# Substitutions in a nanobody against inosine/xanthosine triphosphatase

The target, inosine/xanthosine triphosphatase from Bacteria candidate phyla (possibly one domain of it): MKFFVASKNPVKINAVISAIKKEFPNSSVEGFEVDSAVSAQPMSDEETRQGALNRAKNLRVLLIKQEVIEPKEEVLCIGLEGGVFHPDFAKSKNELWSTVWAVAIDHNNQSYFSNGARFPSPQFLSDMILAGEEMGPALGRHLQDPDLRKKSGMIGFITNHFTNRTDEYESVVKIAIGLWYGRDCVLTK

The starting nanobody: QVQLQESGGGLVQAGGSLRLSCAASGSTRDILNMGWYRQAPGKEREFVAGISYLGDTKYADSVKGRFTISRDNDTVYLQMNSLKPEDTAVYYCAASTLVDAYLESLMKYWGQGTQVTVSS

Predicted complex (target, then binder):
Amino acid sequence: MKFFVASKNPVKINAVISAIKKEFPNSSVEGFEVDSAVSAQPMSDEETRQGALNRAKNLRVLLIKQEVIEPKEEVLCIGLEGGVFHPDFAKSKNELWSTVWAVAIDHNNQSYFSNGARFPSPQFLSDMILAGEEMGPALGRHLQDPDLRKKSGMIGFITNHFTNRTDEYESVVKIAIGLWYGRDCVLTK
Amino acid sequence: QVQLQESGGGLVQAGGSLRLSCAASGSTRDILNMGWYRQAPGKEREFVAGISYLGDTKYADSVKGRFTISRDNDTVYLQMNSLKPEDTAVYYCAASTLVDAYLESLMKYWGQGTQVTVSS
């Protein structure tokens, strides 16, 4: 089985490797950079979900155009997108929560979606994002650690390293791939 | 950098046909969708037809059944049949790095346009 990731970011690639390791120990995972039409900092749940879908769709067509895969070759194309949103239950317009979406697209162009755990962003970060900054670079400058987005991410910082960005992505993408893996278990009409 | 070159415009009588061509050159690796837009004098530019790299097509309702878009690698063609005076416009070739791009704002590259004039 071959898995392709719509990113060269090692955190996203390693998350997919970890997610499939038990069920697909002999598979390949390869990352490709794709051009994305969504904002570099998605500002809604719907924009974030669409970004993940765009990445996976563009990856599949790009791989076919570059002759990396055949049009009907049994592969999985993975999109991962992080962003923020304003939840309906928030008491302030400035309250932003983190969201992560994963999508898997198979050789039949069928999409399988997953959304990860949602949690509040610290107010100082929410303020910077609302002022137009991207989360990763903003946090990296605040902590004087430019590599933060490639390592632990915001979730690593706010949890004092109890968890990290790779574990966050792994949990989301494992469910998206799992929905594909178990697709024949669902009795549908 | 991608460059788009249109050809095939001109003057034709109502009921006639024209075939437009658009060749993409340069760094075309990431182009996944190409299409045609048109702008009549005093009107907004509007979508005409689009085609993905895999051959999926979309048409504006005003041209369905009369226009056919096709693709050969990074060259796109628009066969325009049963032309009407209302089809008179500057036709622009456009390209996107998104496979499902049909909105003007999602197009990354634009040609200079070719005039199509349909006389009554």

The target's site comprises helical residues N54, K57, N58, V61, L62, I64, K65 and Q66, plus loop residues D35 and A37. Numbering is sequential along each chain, not an antibody scheme. All structures and binding changes here are computed, not measured.

In CDR1, the T28 and I31 backbones hydrogen-bond to target K65, which also forms a salt bridge with framework D74, and R29 rests against target Q66. Binder L32, Y53 and L54 gather around target V61. CDR3 reaches target D35, A37, K57, N58 and V61.

## 1. D100T+L106S

This CDR3 mutant is predicted to weaken binding relative to the starting design. D100 forms a salt bridge with target K57, while L106 only grazes target A37. The mutant has no reliable pose. Neutral threonine cannot replace the charge pair, a plausible cost, though either substitution could be responsible.

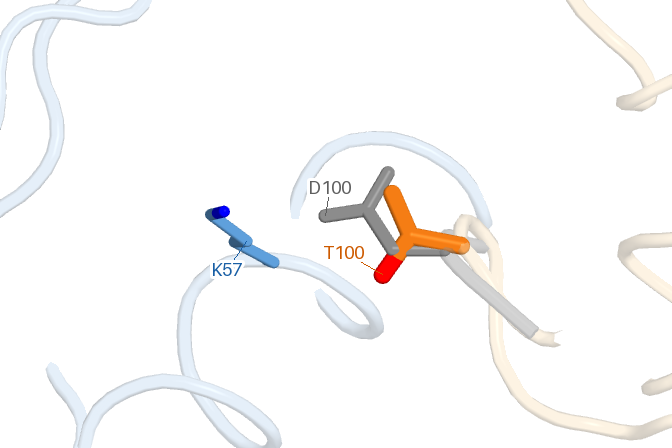
D100T beside target K57, with the old side chain gray, the new one orange and target residues blue. Dashes in these pictures mark polar contacts in a single prediction; the text goes by what most predictions agree on, which may be fewer bonds.

## 2. I31Q

I31Q in CDR1 is expected to be a much weaker binder. I31 hydrogen-bonds to target K65 through its backbone, which glutamine could also do, yet the mutant cannot be placed confidently. The branched, nonpolar side chain may help hold the loop in shape.

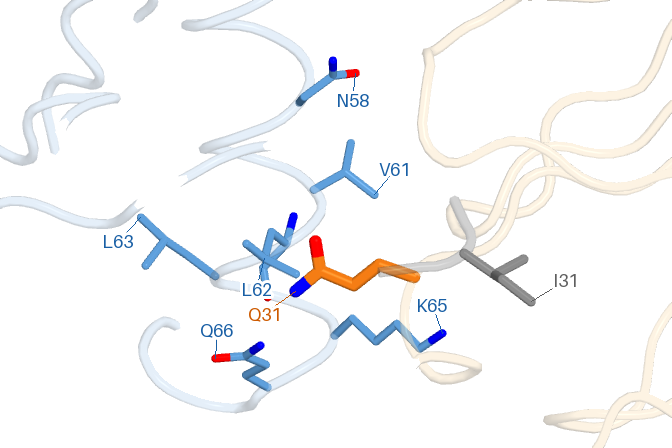
I31Q laid onto the earlier pose, near target N58, V61, L62, K65 and Q66.

## 3. K108L

With K108L in CDR3, the nanobody scores below the best design so far. K108 just brushes target D35, and the mutant's placement is uncertain. A positive charge near that aspartate may help even without close contact.

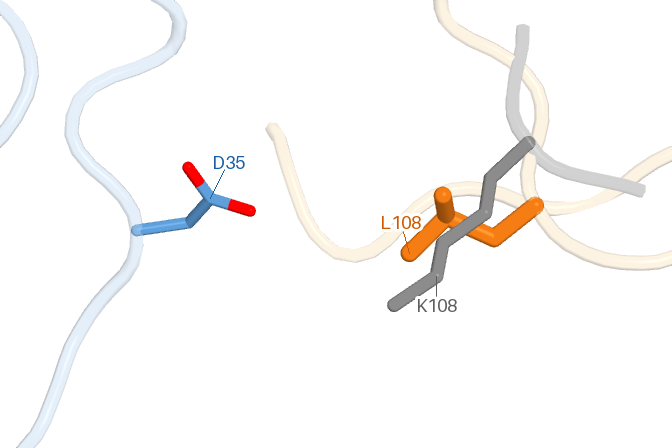
K108L near target D35.

## 4. L32M+D100W

This pair is a far poorer predicted binder. L32 in CDR1 lies against target N58 and V61, and D100 in CDR3 pairs with target K57. Methionine is more flexible than leucine, and tryptophan swaps a charge for bulk. No dependable pose emerges, and their effects cannot be separated.

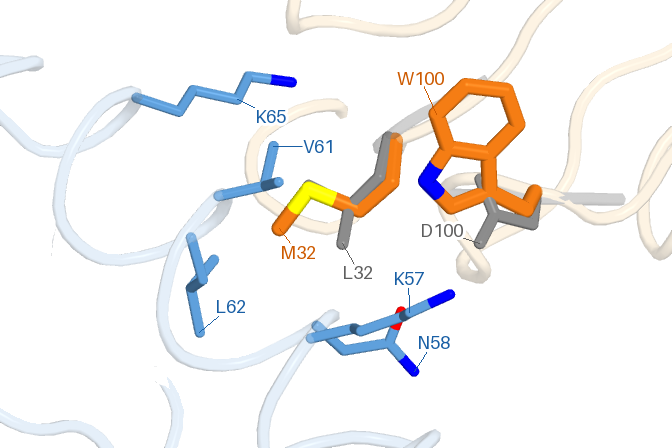
L32M+D100W laid onto the earlier pose, near target K57, N58 and V61.

## 5. L98N+Y102D

These CDR3 substitutions are predicted to strengthen binding greatly, and both are carried forward. N98 keeps leucine's contact with target A37 and adds a hydrogen bond to target N58, while binder L106 settles against A37. Position 102 has no persistent target contact before or after. An amide suits this polar spot and may explain the gain, but Y102D could also contribute.

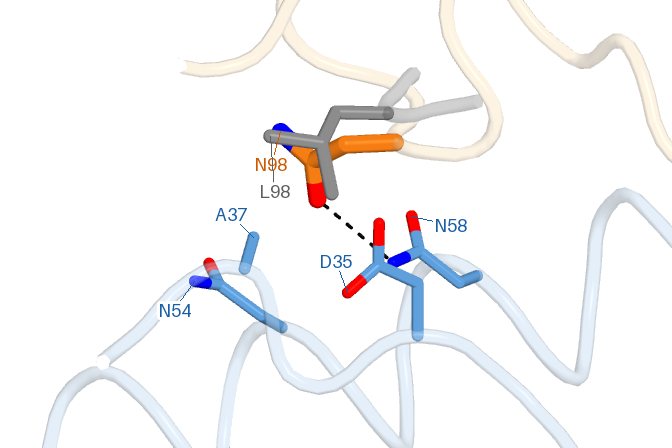
L98N among target D35, A37, N54 and N58.

## 6. Y53L

Y53L in CDR2 scores far below the new best design so far. Y53 leans on target K65, whereas the leucine mutant lacks a trustworthy pose. A flat aromatic ring probably covers lysine's hydrocarbon stem better than a short, branched chain does.

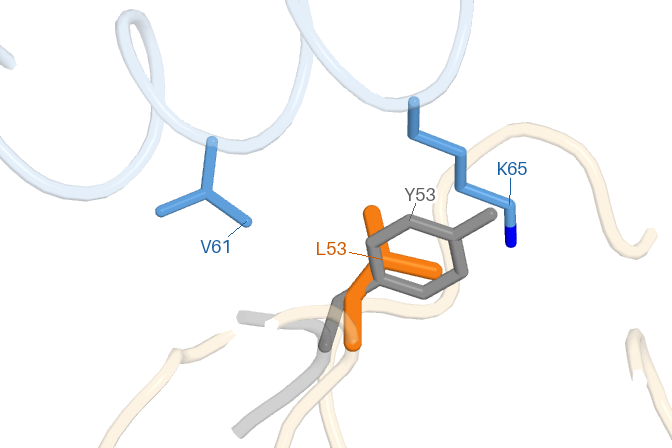
Y53L beside target V61 and K65.

## 7. L32I

L32I is inferior by the score. Both isomers nestle against target N58, V61 and L62 from CDR1. Binder R29 gains a backbone hydrogen bond to target Q66, but binder N98 loses its bond to target N58. Moving the side chain's branch point may shift the fit enough to disturb that neighboring interaction.

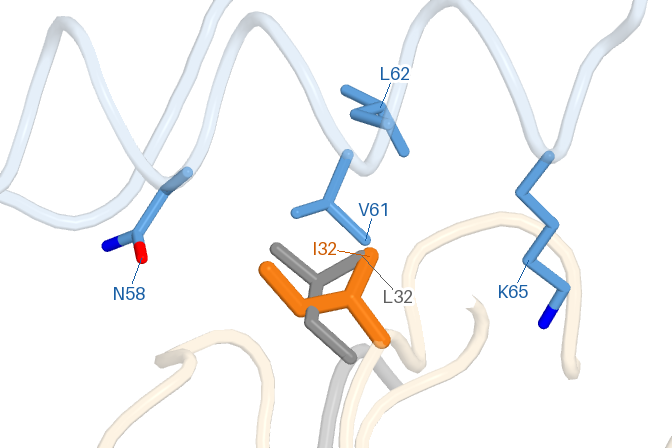
L32I against target N58, V61, L62 and K65.

## 8. Y53R

Arginine at this CDR2 position is predicted to weaken binding sharply. It replaces the ring resting on target K65, and the complex is no longer modelled with confidence. Losing the ring may be compounded by placing a positive charge beside lysine.

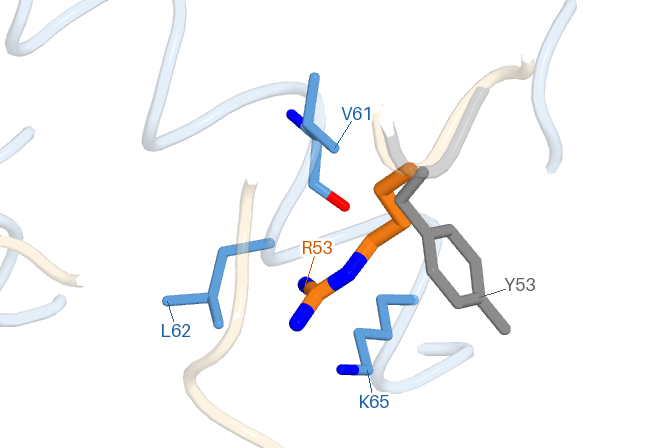
Y53R laid onto the earlier pose, near target V61, L62 and K65.

## 9. L32E+Y53S

The double mutant is expected to be a much weaker binder. Glutamate puts a charge where L32 meets target N58, V61 and L62, and serine removes the ring that covers target K65. No convincing pose results. Either loss of nonpolar surface could be to blame.

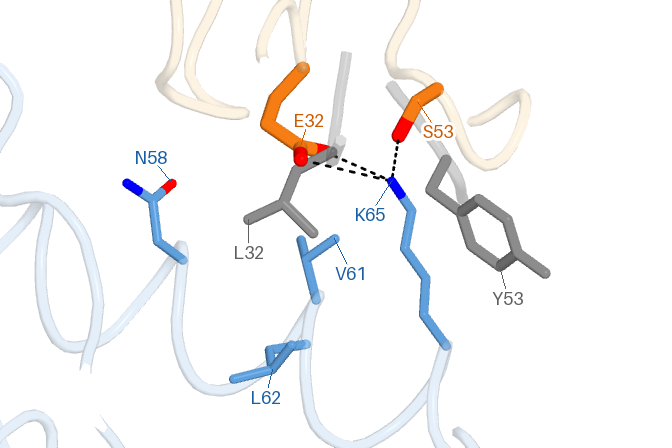
L32E+Y53S near target N58, V61, L62 and K65.

## 10. L106S

On its own, L106S leaves predicted binding about unchanged and is not kept. Leucine touches target A37 and the smaller serine makes no lasting contact, so this CDR3 interaction appears dispensable. That points toward D100T as the problem in mutant 1, although the background differs.

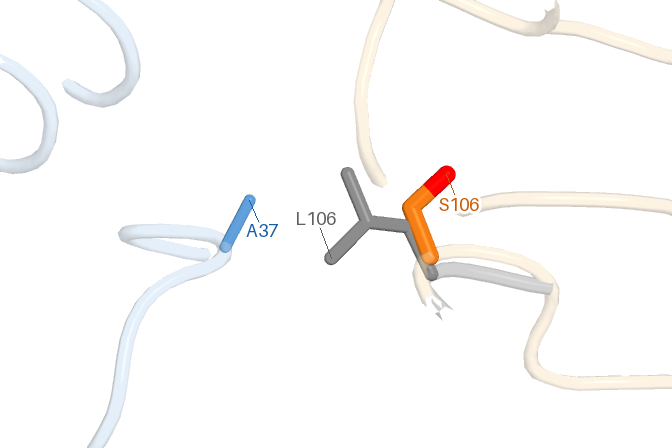
L106S near target A37.

## 11. L32F+L54I

Together these make a far poorer predicted binder, with no well-defined pose. L32 fits against target N58, V61 and L62, and L54 in CDR2 against target V61 and I64. Both replacements stay hydrophobic, suggesting that size or branching matters at one position or both.

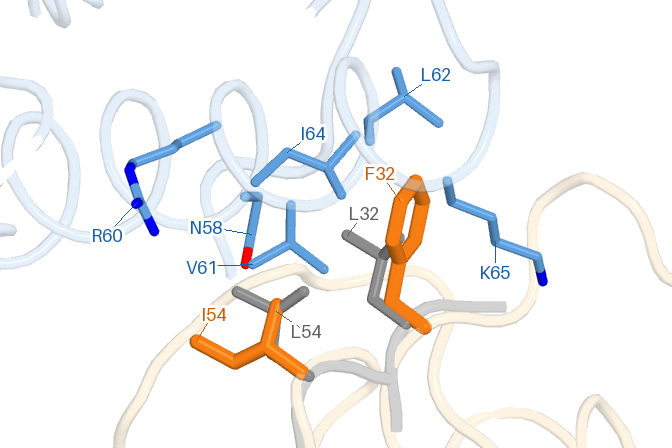
L32F+L54I laid onto the earlier pose, near target N58, V61, L62 and I64.

## 12. Y53W

Y53W scores level with the best design so far, which stays in place. Tryptophan preserves the contact with target K65 and also reaches target V61. Since leucine and arginine fare so badly here, the aromatic face seems to be what counts, with no evident benefit from a larger one.

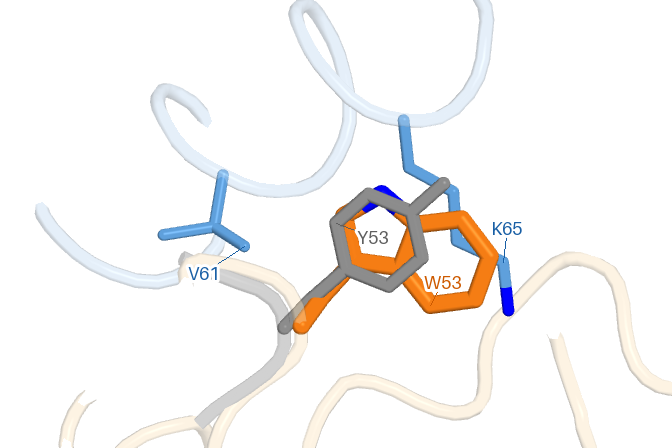
Y53W against target V61 and K65.

## 13. T97N+D100P

This CDR3 pair is far inferior by the score. T97 hydrogen-bonds to target D35, while D100 only skims target K57 in the best design so far. The mutant's pose is unresolved. Asparagine changes the reach of the polar group, and proline removes a charge and constrains the backbone; either could disrupt the loop's fit.

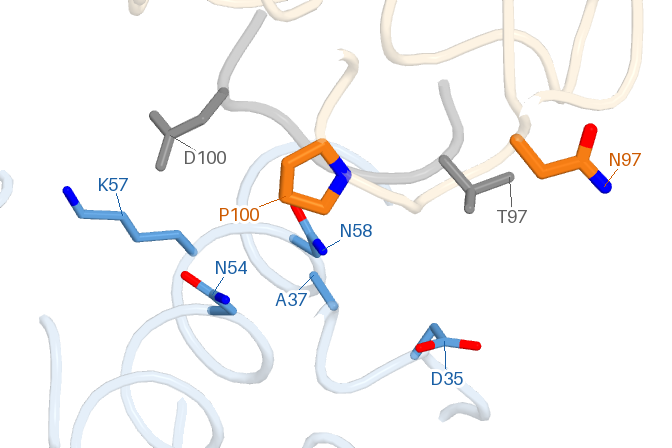
T97N+D100P near target D35, A37, K57 and N58.

## 14. N33F

N33F in CDR1 is a better predicted binder and is carried forward. Neither asparagine nor phenylalanine holds a contact with the target, and binder L106 loses its contact with target A37. The contacts do not explain the gain, though the ring might support the nanobody's own loops.

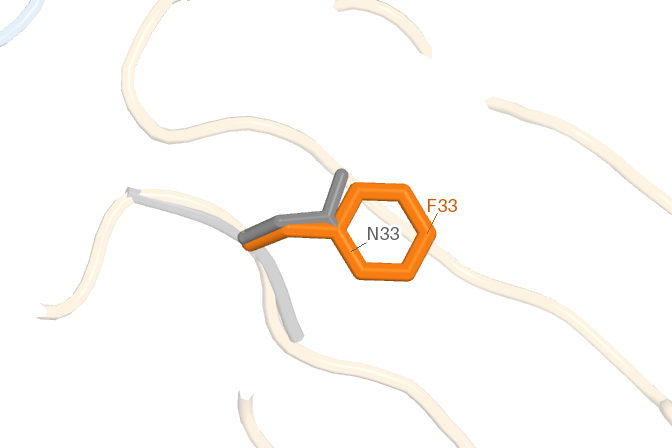
N33F, with no target residue close enough to be drawn.

## 15. T28I+N98R

This mutant scores far below the N33F design and has no credible pose. T28 in CDR1 bonds to target K65 through its backbone, and N98 in CDR3 touches target A37 and hydrogen-bonds to target N58. Long, charged arginine may not fit the compact amide's place, but T28I is not tested separately.

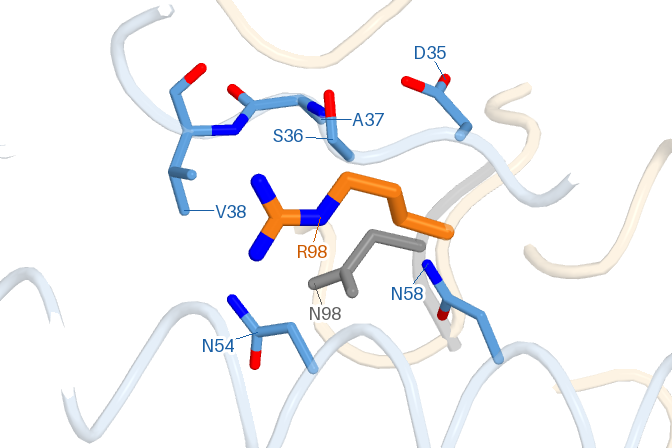
N98R near target D35, A37, N54 and N58.

## 16. L54F+T97S

These substitutions are predicted to weaken binding substantially. F54 still meets target V61 and I64, and S97 retains its contact and hydrogen bond with target D35. Binder Y53 even gains contact with target V61, and binder L106 with target A37. The contacts leave the drop unexplained: keeping the same partners does not guarantee an equally good fit.

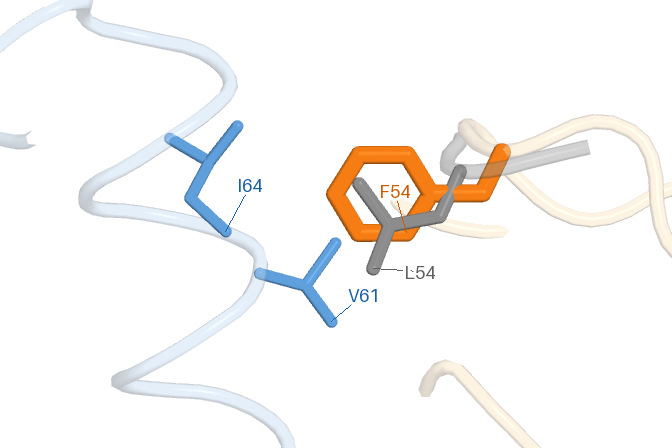
L54F beside target V61 and I64.

## The final design

The best design overall is mutant 14, carrying N33F+L98N+Y102D. It has a confidently modelled interface and is expected to be a much stronger binder than the start.

Its sequence: QVQLQESGGGLVQAGGSLRLSCAASGSTRDILFMGWYRQAPGKEREFVAGISYLGDTKYADSVKGRFTISRDNDTVYLQMNSLKPEDTAVYYCAASTNVDADLESLMKYWGQGTQVTVSS

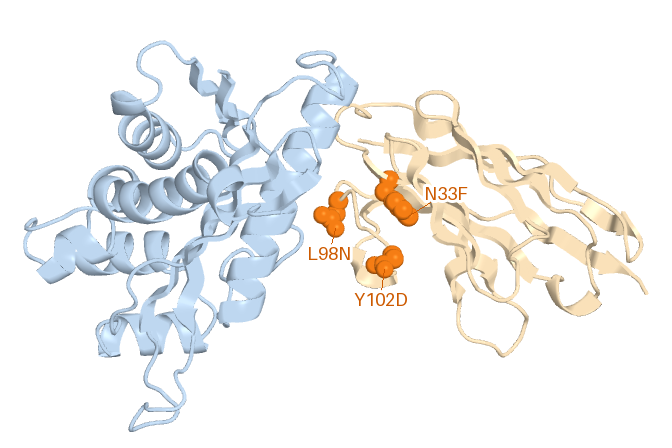
The whole final complex, with the target pale blue, the binder pale orange and side chains that differ from the start as orange spheres.

## What this target wants

The predictions favor closely fitted nonpolar side chains on the helix: binder L32 and L54 around target V61, and an aromatic ring at binder position 53 against target K65. That lysine also engages binder D74 and the backbones of T28 and I31, while binder R29 hydrogen-bonds to target Q66.

In CDR3, they favor compact polar residues: T97 for target D35, N98 for target N58 and D100 for target K57. Between them, V99 contacts target K57 and V61 and offers its backbone to target N58. Binder F33 helps without steady target contact, while D102 is supported only alongside N98.

The predictions argue against losing the ring at binder position 53, making I31 polar or replacing K108 with leucine. Even conservative changes at binder positions 32, 54 and 97 deserve caution, although only L32I is tested alone.